# A helical minibinder for a bacterial HD-GYP domain

The target is a bacterial protein containing an HD-GYP domain, and the sequence used here may represent only that domain.

Target sequence: MEARDPYTAGHQRRVSELATRIAREMGLPDEQAIGIQLAAAIHDLGKIRIPAEILSKPGRLSSIEFQLMQTHAQAGYDILKDVAFPWPIATIILQHHERLDGSGYPQGLKEDQILLESKIVAVADVVEAMSSHRPYRPSLGIDMALDEIERNRGTHYAPEVVDVCIKLFREQGYQVSA

The site spans several helices and loops. Its nonpolar residues include Leu38, Ile42, Phe85 and Trp87, while Tyr7, Gln12, Arg13 and Arg49 offer polar groups. The binder has 66 residues and meets the site with three helices.

Starting binder sequence: MSKHVKLPIKRLEAAKSVEARKGIALMIGALLSGDAQDRLQERVNKAKSLEEIDKLVSEFIKEVEQ

Structure prediction before any mutation:
Amino acid sequence: MEARDPYTAGHQRRVSELATRIAREMGLPDEQAIGIQLAAAIHDLGKIRIPAEILSKPGRLSSIEFQLMQTHAQAGYDILKDVAFPWPIATIILQHHERLDGSGYPQGLKEDQILLESKIVAVADVVEAMSSHRPYRPSLGIDMALDEIERNRGTHYAPEVVDVCIKLFREQGYQVSA
Amino acid sequence: MSKHVKLPIKRLEAAKSVEARKGIALMIGALLSGDAQDRLQERVNKAKSLEEIDKLVSEFIKEVEQ
Repeated sequence: MEARDPYTAGHQRRVSELATRIAREMGLPDEQAIGIQLAAAIHDLGKIRIPAEILSKPGRLSSIEFQLMQTHAQAGYDILKDVAFPWPIATIILQHHERLDGSGYPQGLKEDQILLESKIVAVADVVEAMSSHRPYRPSLGIDMALDEIERNRGTHYAPEVVDVCIKLFREQGYQVSA
Repeated sequence: MSKHVKLPIKRLEAAKSVEARKGIALMIGALLSGDAQDRLQERVNKAKSLEEIDKLVSEFIKEVEQ
């Protein structure tokens, strides 16, 4: 499930808000949470290098078009790799589509190769993307998103991140902002 | 203004490509207010020069500080 609109209005902001809240609920240091906030806010930056006809295409992407879409993670890294930050911004952006079992992209990294910050942004990105896919039925979109991360807990998504995310929505009333 | 906004502002000048400067401008917007990034995004995406991006960032910083 991947958002195909370039810089979908509000998507990166909502991912940043959720990822930051997850990080704070996990008790991460404030400086680490700020790095997560900043990386998540621009995690799709590399989409500026994806052809517009692919970004805005209705329906399914072909296998080749999907492969091209996947390059946005590397493109975002390449854009920012030479800007010095005290947080691993470019690396978090590179890894935000990696999955713990090595099925992600662009490198096919496994759990011990993926930054915790990247694991947090990955969950927030999936949840935001799936929940916004149903704008007229937002409770259904959230339920589908939580089902996805719960079903793939430990295989795709870090268990500790999944557990906090589910608790935020089901127990604490977290709502994805408009 | 948040203390954490100062570092991305310093990095704006270091970002020599239009693409990198766009990314940092959106990062700054995210720190300034909940909706500043959304309001910045379309205009930043359309910007074609480093100067245009710097002007947009400067305008939003002034707007938030009021």

All structures and binding effects described here are computed estimates that await experimental testing. Each design makes one substitution in the binder and is compared with the template, the best design up to that point.

## Helix 3 near the target's Tyr7

Asn45Leu replaces a helix 3 residue that rests against the target's Tyr7. The substitution is predicted to be neutral and is not kept. Leucine preserves the contact, which suggests that the amide is dispensable.

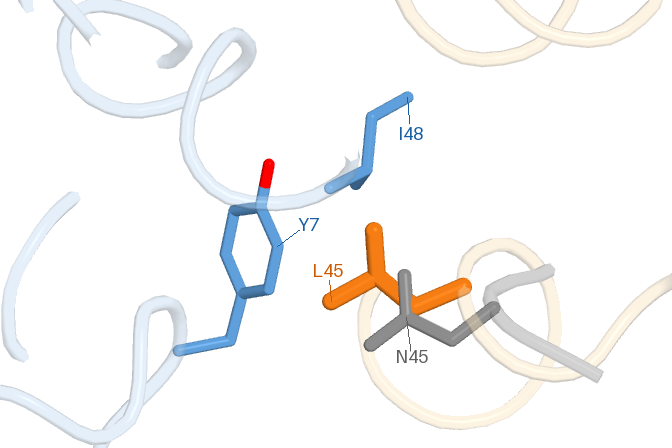
Asn45Leu beside target Tyr7 and Ile48, with the old side chain gray, the new one orange and target residues blue. Each close-up shows one of several predicted models, with close polar atoms joined by dashes; the discussion ignores those that don't recur across predictions.

One turn away, Gln41Asp changes a residue that hydrogen-bonds to the backbone of target Tyr7. Predicted affinity increases, and this design becomes the template. Asp41 has no persistent target contact in this model, so any benefit may be indirect. Binder Leu26 now meets target Ile42, and binder Gln37 trades a hydrogen bond to the target's Ala41 backbone for packing against Arg13.

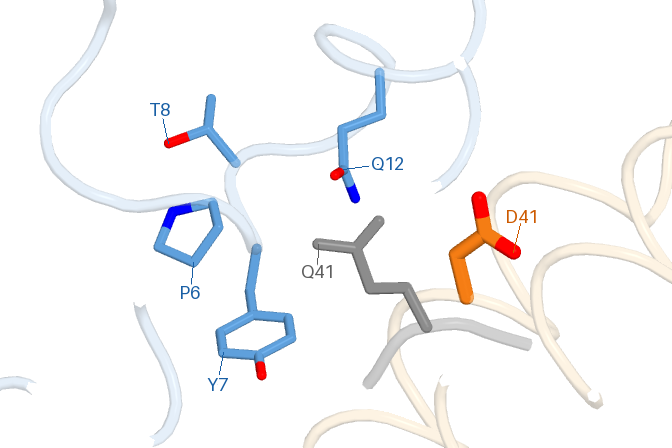
Gln41Asp with target Pro6, Tyr7, Thr8 and Gln12.

Asn45Val returns to the asparagine lying against target Tyr7. This design is expected to be a weaker binder and is set aside. Valine loses the contact that both asparagine and leucine make, probably because it is shorter and, being branched at the β-carbon, less suited to a helix.

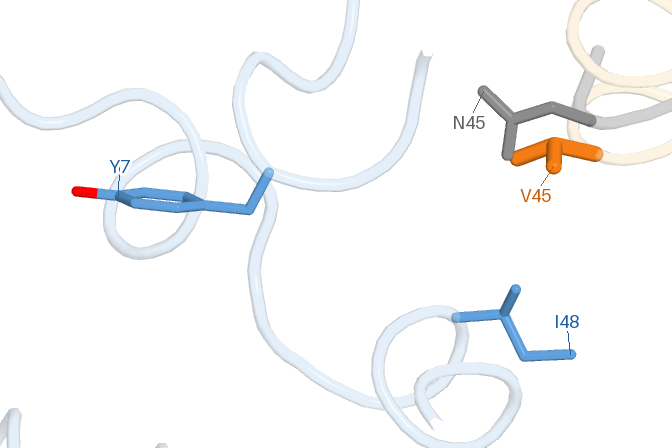
Asn45Val with target Tyr7 and Ile48.

## Around the target's Leu38 and Ala41

Met27Gln alters a helix 2 side chain nestled among target Leu38, Ile42, Phe85 and Ile89. The predicted loss is large, and methionine stays. No reliable bound arrangement emerges, so new contacts cannot be assigned. Glutamine is similar in size, but burying its amide among nonpolar groups would likely cost hydrogen bonds to water with little in return.

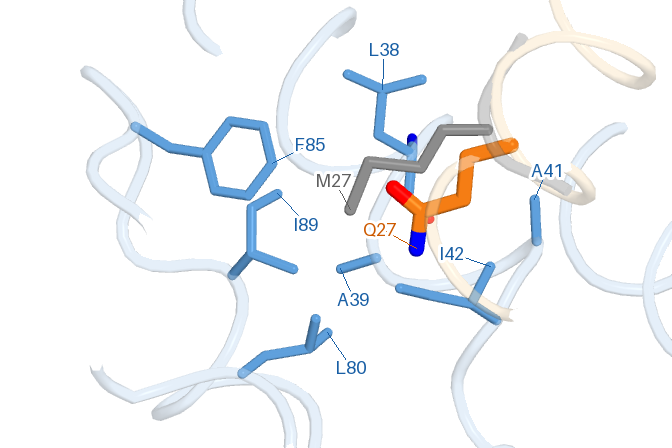
Met27Gln laid onto the earlier design's pose, among target residues including Leu38, Ile42, Phe85 and Ile89.

In helix 3, Gln37Tyr replaces the binder glutamine that leans on target Arg13. The design scores above the template and takes its place. Tyrosine packs against target Arg13 and Ala41 and forms hydrogen bonds with Gln12 and the Ala41 backbone. A broad ring tipped with a hydroxyl seems to suit this mixed surface, providing packing and polar contacts together.

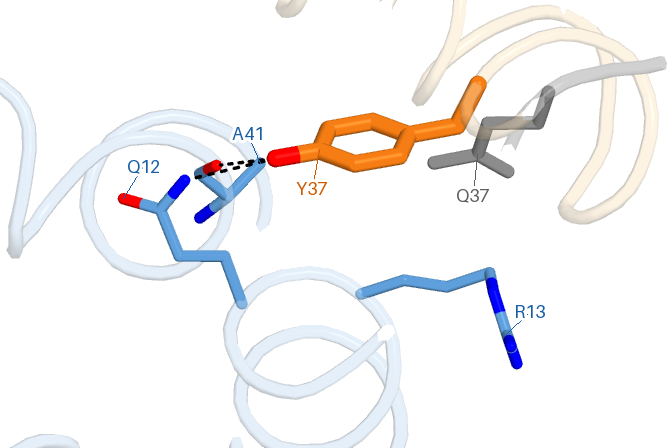
Gln37Tyr with target Gln12, Arg13 and Ala41.

Leu31Ile changes the shape of a helix 2 residue touching target Ile34 and Leu38. Predicted affinity decreases, so leucine is retained. Isoleucine still meets Leu38 but no longer Ile34. The lost contact may matter less than the β-branch, which could sit awkwardly in the helix or against the target.

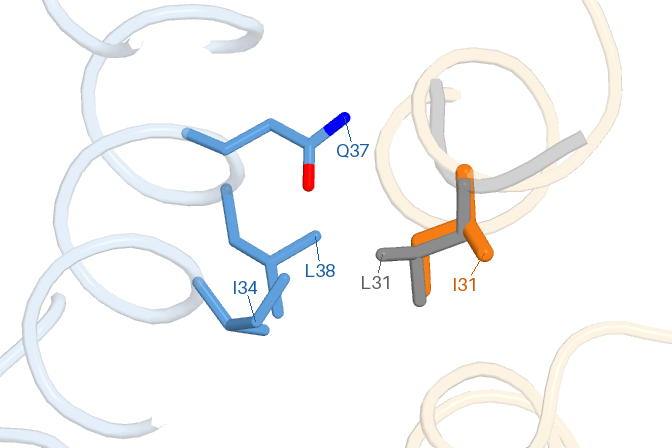
Leu31Ile with target Ile34, Gln37 and Leu38.

Pro8Leu replaces a helix 1 residue that has no lasting contact with the target. The result is a predicted gain, and the design becomes the template. Leucine reaches target Leu38 and Phe85, extending the nonpolar cluster around binder Met27. Removing proline may also steady the helix. Binder His4 shifts too, leaving target Asp30 and Ile34 for Trp87 and a hydrogen bond with Glu31, so the new packing may be only part of the explanation.

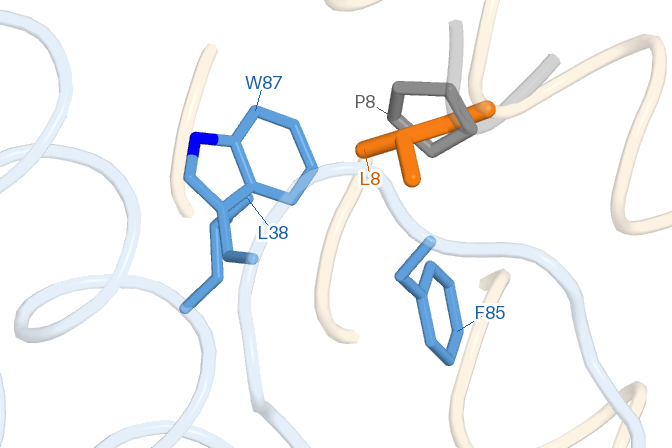
Pro8Leu with target Leu38, Phe85 and Trp87.

## The flanks of the site

Glu19Leu removes a helix 2 carboxylate that forms a salt bridge with target Arg49, on a side chain that also touches Ile48 and Ile79. Predicted affinity is essentially unchanged, and glutamate stays. Leucine keeps both isoleucine contacts but loses Arg49. Either the salt bridge contributes little, as is common near solvent, or nonpolar packing compensates.

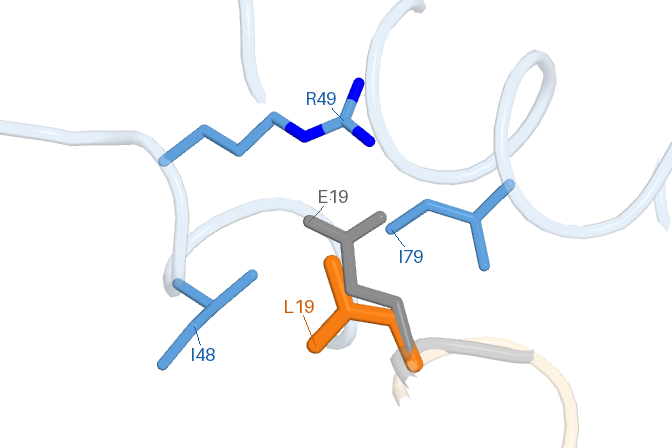
Glu19Leu with target Ile48, Arg49 and Ile79.

Leu31Glu puts a charge in place of a leucine that, in the current template, packs against target Leu38. The design scores level with the template and is not adopted. Glutamate only grazes target Ile34, Gln37 and Leu38. Close packing here thus appears optional, which points to shape as isoleucine's problem, although the two were tried on different templates.

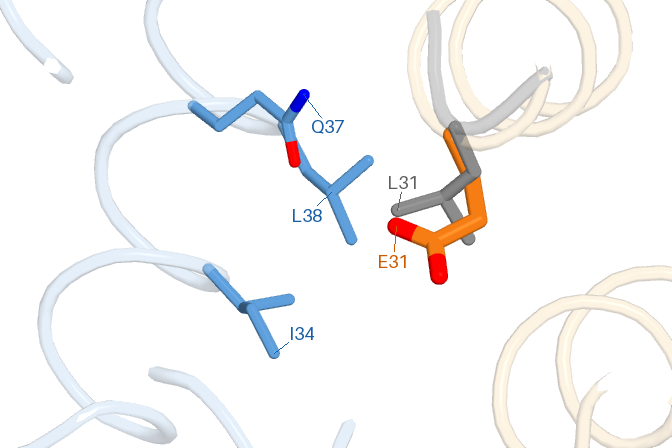
Leu31Glu with target Ile34, Gln37 and Leu38.

Leu8Ile swaps the leucine against target Leu38 and Phe85 for its isomer. The effect is predicted to be neutral, and Leu8 remains. Isoleucine holds both contacts and adds target Trp87, suggesting that either aliphatic shape covers this patch adequately.

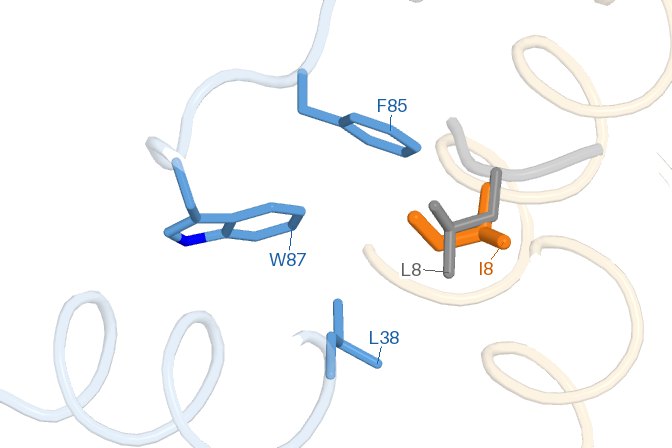
Leu8Ile with target Leu38, Phe85 and Trp87.

Ala30Ser adds a hydroxyl to a helix 2 residue whose backbone hydrogen-bonds to target Gln37. Neither gain nor loss is predicted, so alanine is kept. Serine preserves that bond and adds one from its side chain to the same glutamine, while binder Leu8 loses touch with target Leu38. The new bond may do little more than replace one to water.

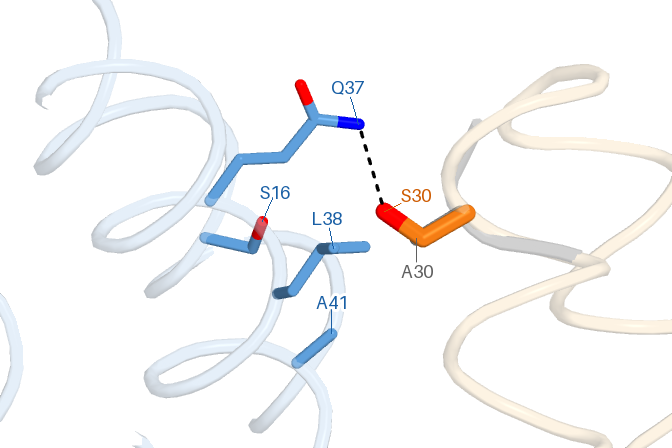
Ala30Ser with target Ser16, Gln37, Leu38 and Ala41.

Gly34Gln introduces a side chain where helix 3 only brushes target Arg13 and Glu17. The design is expected to bind about as well as the template, which stands. Glutamine lies against both residues and hydrogen-bonds to Glu17. The cost of immobilizing a flexible polar side chain may offset these contacts.

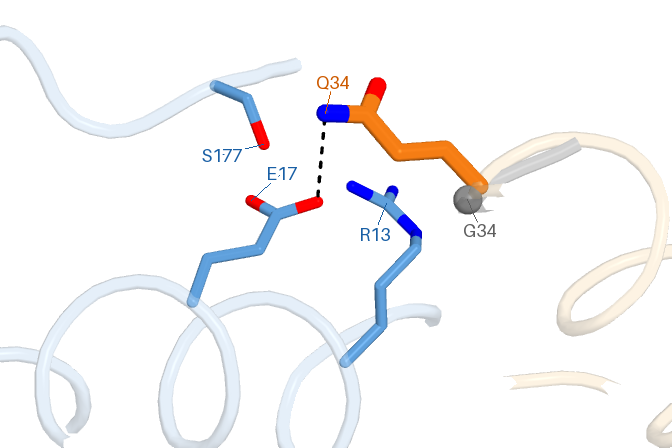
Gly34Gln with target Arg13, Glu17 and Ser177.

## The target's Val83 loop and the surface by Ile79

Arg11Gln shortens a helix 1 residue that packs against target Val83 and Ala84 and hydrogen-bonds to the Ala84 backbone. Predicted affinity holds steady, and the substitution is dropped. Glutamine retains the Val83 contact and the hydrogen bond, so the positive charge seems unnecessary.

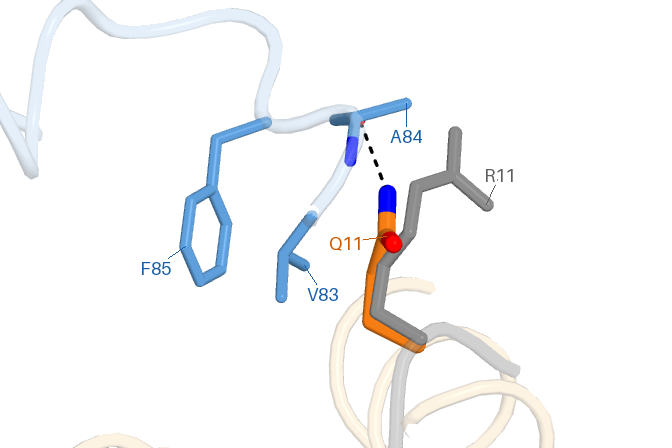
Arg11Gln with target Val83, Ala84 and Phe85.

Arg11Asp reverses the charge of the same arginine, which lies on target Val83 and bonds to Ala84. This design also scores about the same as the template and is not carried forward. Aspartate touches target Val83 and Phe85 without the hydrogen bond, implying that the bond, too, is expendable.

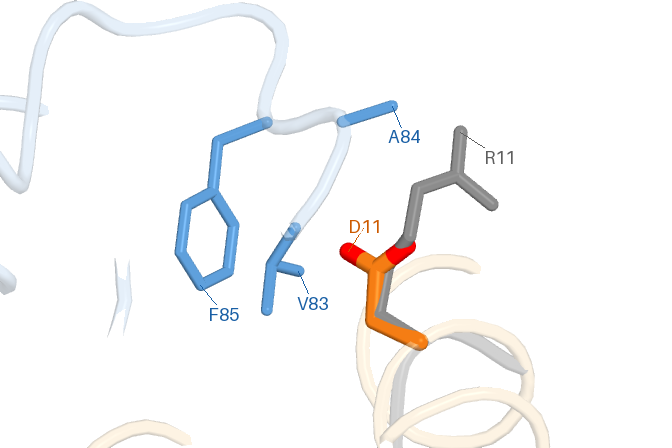
Arg11Asp with target Val83, Ala84 and Phe85.

Glu19Tyr places a ring where glutamate pairs with target Arg49 and contacts Ile48 and Ile79. The substitution is predicted to be neutral, leaving the template unchanged. Like leucine, tyrosine keeps the isoleucine contacts and gives up Arg49, while binder Lys3 gains a salt bridge with target Glu31. Packing on the isoleucines, shared by all the residues tried here, may be sufficient.

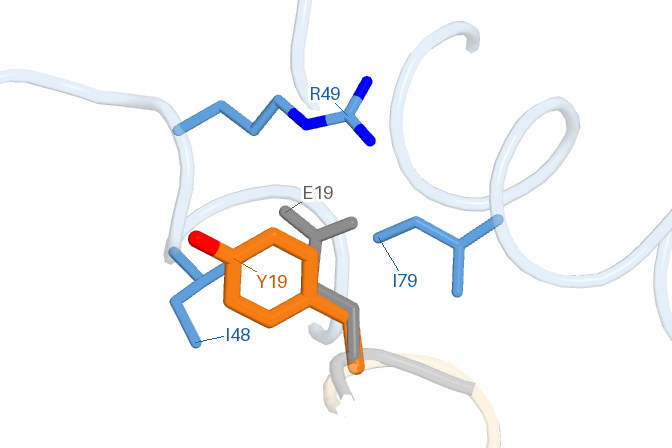
Glu19Tyr with target Ile48, Arg49 and Ile79.

## What the target asks of a binder

The best design overall is Pro8Leu/Gln37Tyr/Gln41Asp. It is expected to be a much stronger binder than the starting design, and its interface is modelled with confidence. In this complex, binder Asp41 does form a hydrogen bond with target Tyr7.

Final binder sequence: MSKHVKLLIKRLEAAKSVEARKGIALMIGALLSGDAYDRLDERVNKAKSLEEIDKLVSEFIKEVEQ

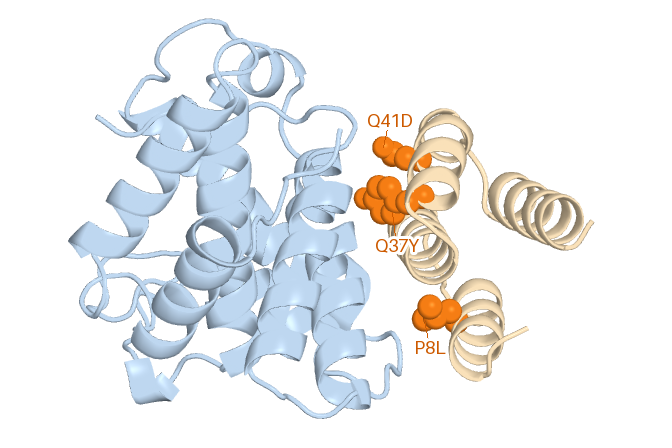
The final complex, with the target pale blue, the binder pale orange and side chains that differ from the start shown as orange spheres.

The predictions favor nonpolar coverage of the target's Leu38, Ile42 and Phe85, with methionine at binder position 27 and leucine or isoleucine at position 8. Binder Leu7, Ile24 and Leu26 add neighboring packing, and Asp38 pairs with target Arg13, though none of these was varied. On the polar side, the predictions favor tyrosine at binder position 37, reaching target Gln12, Arg13 and Ala41, and aspartate over glutamine at position 41.

Binder positions 11, 19, 30 and 34 tolerate the alternatives tried, and extra hydrogen bonds at 30 and 34 bring no predicted gain. The choices to avoid, by these predictions, are the β-branched isoleucine at 31 and valine at 45 and, above all, a polar residue such as glutamine in place of Met27.